# A minibinder against a Sel1 repeat family protein

The target was a Sel1 repeat family protein from Gammaproteobacteria.

Target sequence: MRFLPESKVRAGLLLLVMVMPVWATEPSEQLLLKADNGDVSAMFQMGVAFLSGKVSSSHSGKALQYLEQVASSHQSELSSQAKTWLGRAYRDALSGTDKDLKKSFSYFEQAAGKEGKNPEAQYELGKAYLNGMGTDRNLIAAYMWTAISLHKTSSVEAQAKEQKQQLTGMLNDLQLEKARELVTQLETLYLN

Starting binder sequence: DRERRRRRLARRFEAALRRAEDDGDWDRATRLAKARLREAAERGFLIEPALRYVLRRLSRIPD

Computed backbone of the complex, before any changes:
């Protein structure tokens, strides 16, 4: 029986992955300086880079601060994107963030429905309803937000199509009819 | 300001919802939520409490 314990190899790789900040590049000093001077785009770029693990430094603890400032800004597109990333950060405890599913849900809901009408946030909100993450599970809400997210092209379009197909198989005909009626109404009146 | 208008409508809906619920008139509460949702959607925004209420009522359709 020649079974190499997956844990031995993966433990070594996991330790290197868990120390992935060692492999992440240092942030651009110019970009950090702009972000610290209040440049909204630079704050967004730095916040996302830290949360996604692309860069690491002694400044990585500022990721939430940067994105919270972007979320509060008057630049509605960047604001909705920052809220989407904050939702992910609180859901997945990114960059040492304390997990908080209700705060995660709140950020996704804000980005999905405000001026940004962010399709990534709409997909994530649908996923939150599907899995009961920060909200009671609700398959009708999951279907509606997932379907709504497909109104505009996005980085999650393929995942949203797959999630919609999954939800279609989970709802009976009457549930699906009522969910589709609501989607059509919002597509016509709200998303137009 | 659309955000200020959204908050006002949400507050009015929540007050009216509470009154309908105190009366036990679930059908009126649902009609109110649908009406507020349509009104806001026509102006390009959502009243989240009204939308959540409609979605909650729809989720009770039997499996």

All structures and binding changes described here were computed predictions, not experimental measurements.

## The helix 3 leucines and the C-terminal tail

The first mutant carried L51W in binder helix 3 and was predicted to bind far worse than the starting design. The leucine had rested against target M144 and W145, a hydrophobic surface well suited to an aliphatic side chain. With tryptophan there, the binder could not be placed on the target with confidence, so there were no new contacts to inspect. The rigid indole was probably too large for the space. The starting design remained the current lead.

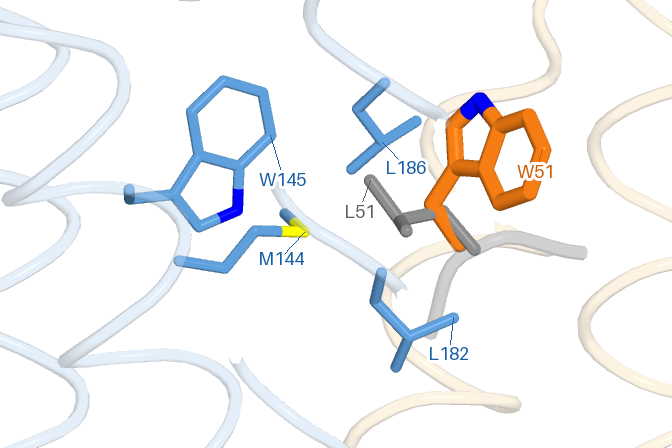
Binder mutation L51W, with the old side chain in gray, the new one in orange, and target M144, W145, L182 and L186 in blue. The close-ups each come from a single predicted structure, whose polar contacts are dashed; the discussion ignores those that don't recur across predictions.

Against the current lead, the L58W mutant lost heavily on predicted affinity. Binder L58, two turns further along helix 3, had packed against target I140 and K178, whose long methylene stem can serve as a hydrophobic surface. Again no reliable complex emerged. Tryptophan offered plenty of nonpolar area, so the likelier problem was its size or shape, and the leucine stayed.

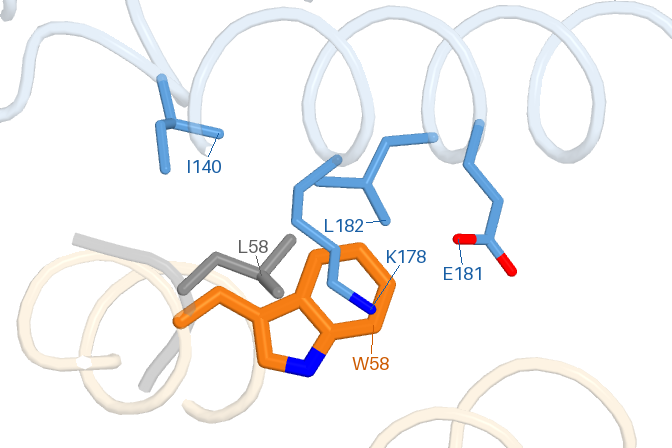
Binder mutation L58W beside target I140, K178, E181 and L182.

For L51F, the predicted binding outlook was strongly negative. The leucine's packing against target M144 and W145 gave way to an uncertain binding mode, and the mutation was dropped. Phenylalanine is smaller than tryptophan, but it is still flat, stiff and longer than leucine. Together, the two results at this position suggested a site that suited a branched aliphatic side chain and had little room for a ring.

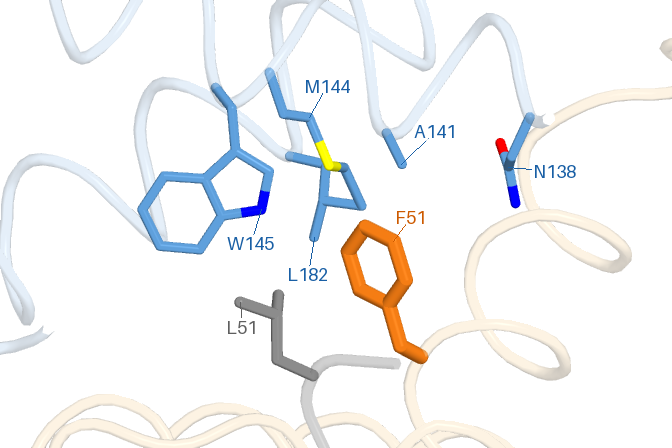
Binder mutation L51F among target N138, A141, M144, W145 and L182.

The P62I mutant's computed affinity fell sharply. In the binder's C-terminal tail, P62 had made a backbone hydrogen bond to target N172, whereas the mutant had no dependable docked structure. Isoleucine could in principle have made the same bond, so the contact alone did not explain the loss. Proline's ring restricts the backbone, and it may have held the tail in a shape that met the target. It was retained.

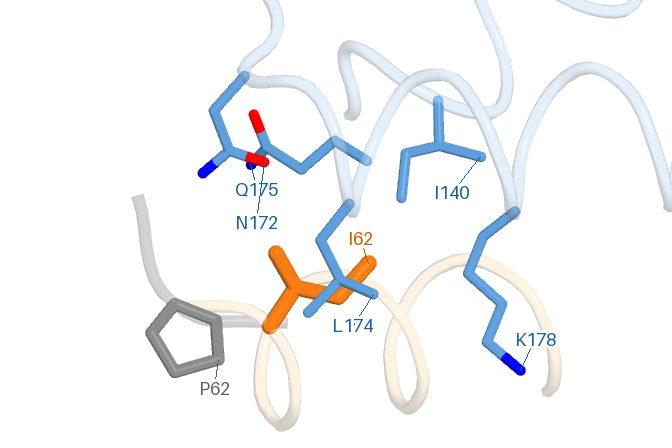
Binder mutation P62I near target I140, N172, L174, Q175 and K178.

Adding L55Y to the binder was expected to make binding much weaker. Binder L55, between the other two leucines on this face of helix 3, had nestled among target I140, A141, M144 and L182 while its backbone hydrogen-bonded to target N138. The tyrosine mutant could not be positioned reliably. A snug nonpolar pocket would plausibly reject both the longer ring and a hydroxyl that needs a partner when buried. The starting design was still the current lead.

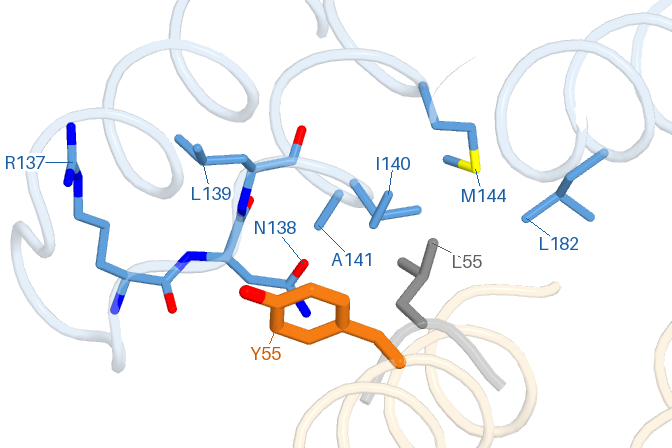
The L55Y mutant laid onto the earlier design's pose, with target residues including N138, I140, A141, M144 and L182.

## Helix 2 and positions around the binding face

With T30S in helix 2, the binder was predicted to bind far better. The threonine had made no persistent contact with the target, but the serine lay against target K178. Its neighbours engaged too: binder W26 packed against target L174, and binder D27 formed a salt bridge with target K178, although this also put it near the like charge of target E177. Further along the binder, A41 and L46 lost contact with target Y190, and binder E42 left target L189.

Serine is threonine without the methyl group, and removing that branch may have let the beginning of helix 2 settle closer to the target. The new contacts there apparently outweighed those given up at the other end. The T30S mutant became the current lead, and subsequent mutants carried the serine.

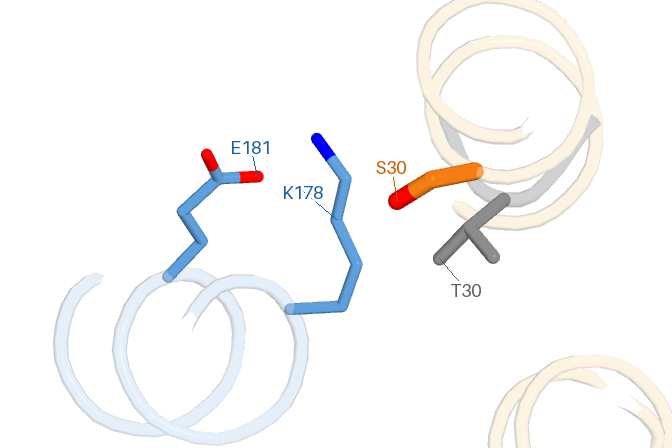
Binder mutation T30S beside target K178 and E181, with the old binder laid onto the new pose.

Set against this new lead, the E21R mutant lost by a wide margin on predicted affinity. Neither residue at this helix 1 position kept a contact with the target, yet the interface changed. Binder S30 gained a hydrogen bond to target E181, while binder L55 lost its packing against target I140 and L182, and binder A41 came away from target L189. Reversing a charge in so arginine-rich a binder may have disturbed the arrangement of its helices and loosened L55 in its pocket. The glutamate was kept.

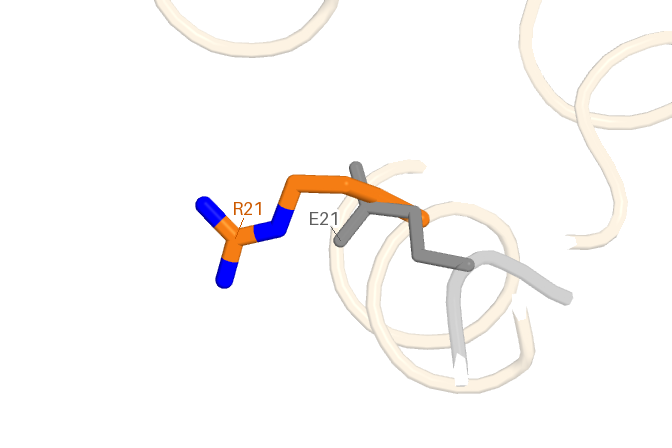
Binder mutation E21R, with no target residue close enough to be drawn.

The binding outlook for I47L, at the start of helix 3, was computed to be about neutral. The isoleucine had touched target Y190, whereas the leucine found no lasting partner. Binder R38 and E42 picked up target L189, and binder L46 picked up target W145, but binder W26 and D27 lost their contacts around target L174, E177 and K178. This looked like an even trade between the two ends of helix 2, and the mutation was not carried forward.

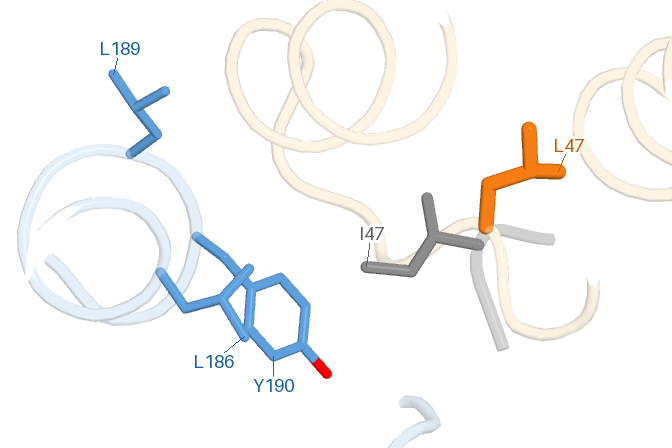
Binder mutation I47L near target L186, L189 and Y190.

The A33L mutant's predicted affinity increased. Neither alanine nor leucine at this helix 2 position made a sustained contact with the target, and no contacts changed elsewhere, so the interface offered no direct explanation. The larger side chain may have filled space between the binder's own helices and steadied the binding face. A33L joined T30S in the current lead.

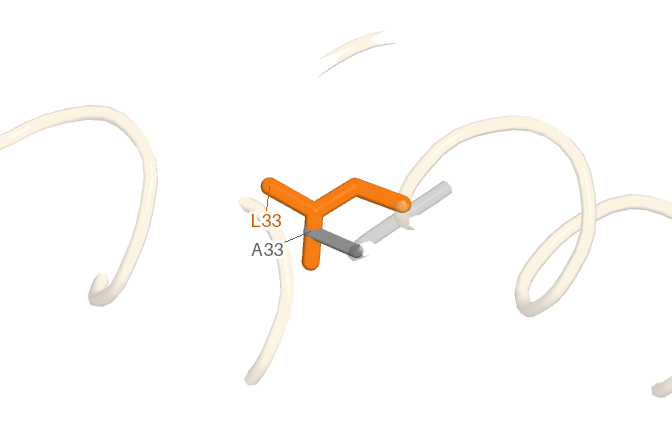
Binder mutation A33L, with no target residue near enough to appear.

## Charged side chains at the rim

Adding R52K was expected to make little difference to binding. In helix 3, the arginine had both packed against target E109 and formed a salt bridge with it, and the lysine did the same. A positive charge on a long, flexible stem seemed sufficient, with no evident need for the guanidinium group. The current lead kept its arginine.

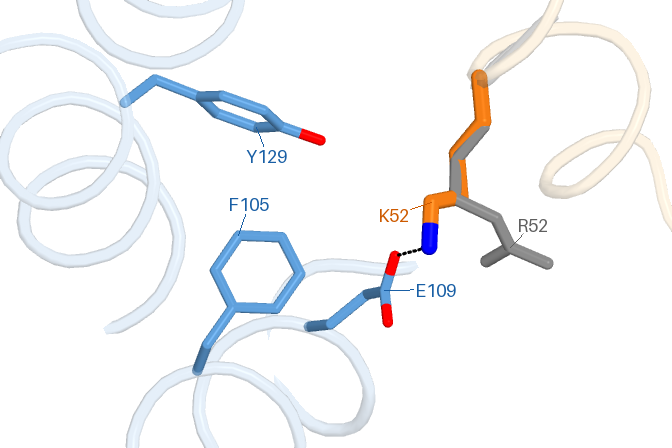
Binder mutation R52K beside target F105, E109 and Y129.

With E48D, also in helix 3, the binder was predicted to bind about equally well. Like the glutamate, the aspartate lay against target G113 and hydrogen-bonded to target Y190 and the backbone of target K114. Nearby, binder I47 gained packing with target L189 and binder L51 with target Y190, while binder R52 stopped packing against target E109. Small adjustments apparently let the shorter side chain deliver its carboxylate to the same partners. The mutation was not adopted.

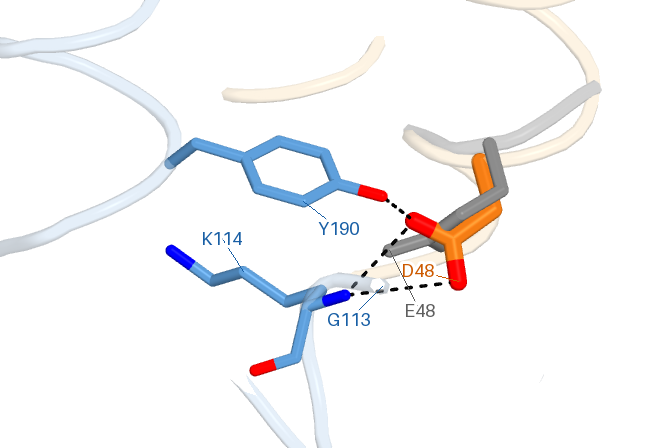
Binder mutation E48D with target G113, K114 and Y190.

Against the current lead, the R38V mutant roughly tied on computed affinity. The arginine in helix 2 had only grazed target Q185, as did the valine. Binder L51 gained a contact with target L182, whereas binder K34 lost its backbone hydrogen bond to target Q185, binder L37 its packing against that same residue, and binder A41 its contact with target L189. The arginine's charge seemed to contribute little, but replacing it brought no advantage, and the lead stood.

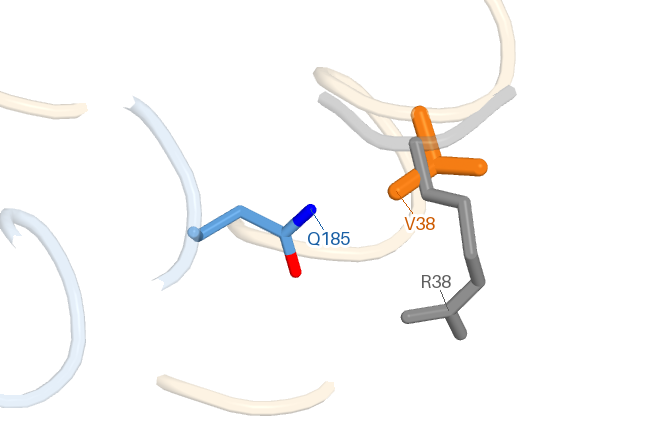
Binder mutation R38V next to target Q185.

## The patch around target L189 and Y190

For I47F, the modelled binding outlook was essentially neutral. In the current lead, binder I47 lay against target K114 and Y190, and the phenylalanine kept both while reaching target G113 and W145. Binder L46 also gained contacts with target L186 and Y190. In exchange, binder L37 left target L189, and binder E48 lost both its contact with target G113 and its hydrogen bond to the target K114 backbone. This site had room for a ring, but the ring seemed to gain its contacts at its neighbours' expense. The isoleucine stayed.

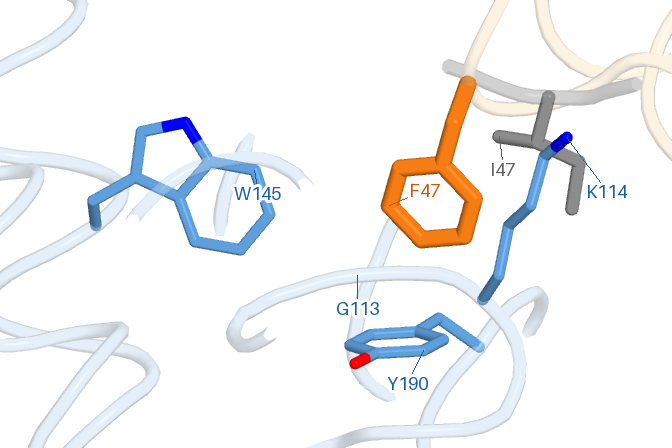
Binder mutation I47F among target G113, K114, W145 and Y190.

The L37P mutant's predicted affinity dropped steeply. Binder L37 had packed against target Q185 and L189 from within helix 2, and the proline mutant yielded no trustworthy complex. Proline lacks the amide hydrogen needed for a helical hydrogen bond, so it probably distorted the helix as well as removing the leucine's packing. This mutant could not separate the two effects, and it was discarded.

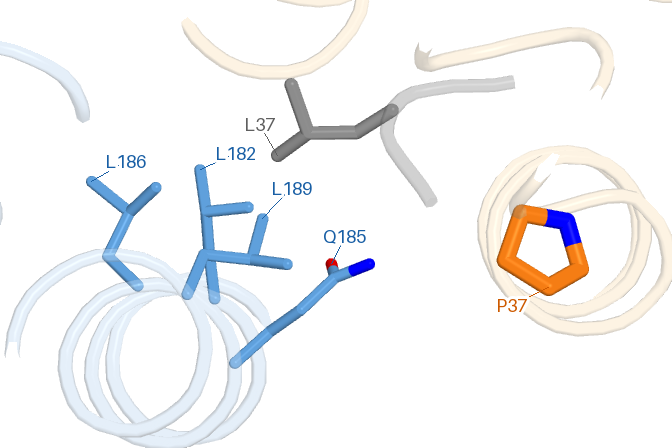
The L37P mutant laid onto the earlier design's pose, with target L182, Q185, L186 and L189.

## Flanking positions on helices 1 and 2

Adding R31A was expected to leave binding about the same. Although next to binder S30 in helix 2, the arginine had no stable contact with the target, and neither did the alanine. Both residues favor helices, which may be why the exchange was tolerated. The current lead was unchanged.

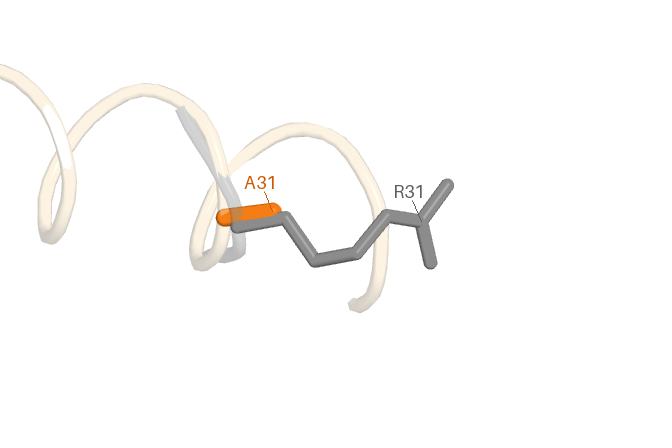
Binder mutation R31A, with no target residue within drawing distance.

The A15R mutant's computed affinity was more or less maintained, and the mutation was not taken up. Neither side chain at this helix 1 position engaged the target. The contrast with E21R suggested that an extra arginine was not harmful in itself, and that the earlier loss reflected its location or the removal of the glutamate.

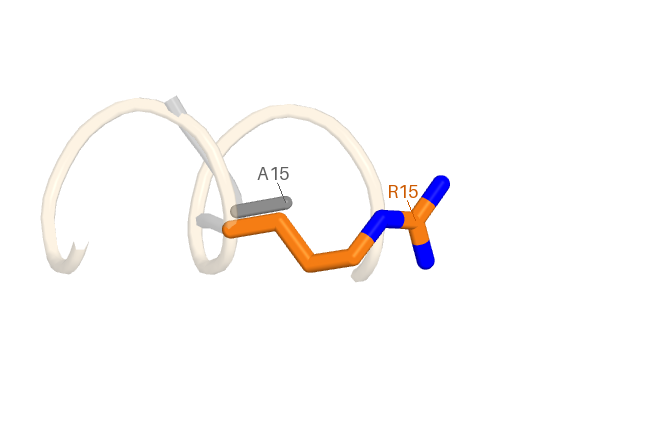
Binder mutation A15R, with no target residue close enough to show.

## The complete interface

The best design overall carried T30S and A33L. It had a confidently modelled interface and was predicted to bind far better than the starting design.

Final binder sequence: DRERRRRRLARRFEAALRRAEDDGDWDRASRLLKARLREAAERGFLIEPALRYVLRRLSRIPD

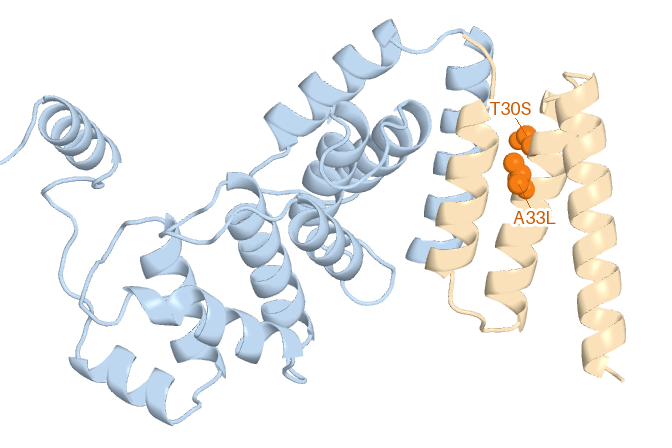
The whole final complex, with the target in pale blue, the binder in pale orange, and the side chains that differ from the start as orange spheres.

The predictions favored an aliphatic core on binder helix 3, with L51 against target M144, W145 and L186, L55 among target I140, A141, M144 and L182, and L58 against target I140. Beside it, they accepted either arginine or lysine at binder position 52 for target E109, and either glutamate or aspartate at position 48 for target Y190 and the K114 backbone. Binder position 47 tolerated isoleucine, leucine or phenylalanine. In the favored tail, binder I61 packed against target L174, Q175 and K178, with proline preferred over isoleucine at position 62.

On binder helix 2, the predictions favored a small serine at position 30, accompanied by W26 against target L174 and D27 paired with target K178, and a leucine at position 33 despite its lack of steady target contact. Binder K34 added a salt bridge to target E181, and binder L37 covered target Q185 and L189. The changes to avoid, by these predictions, were aromatic rings in place of the binder's core leucines, proline at position 37, loss of the tail proline, and charge reversal at position 21.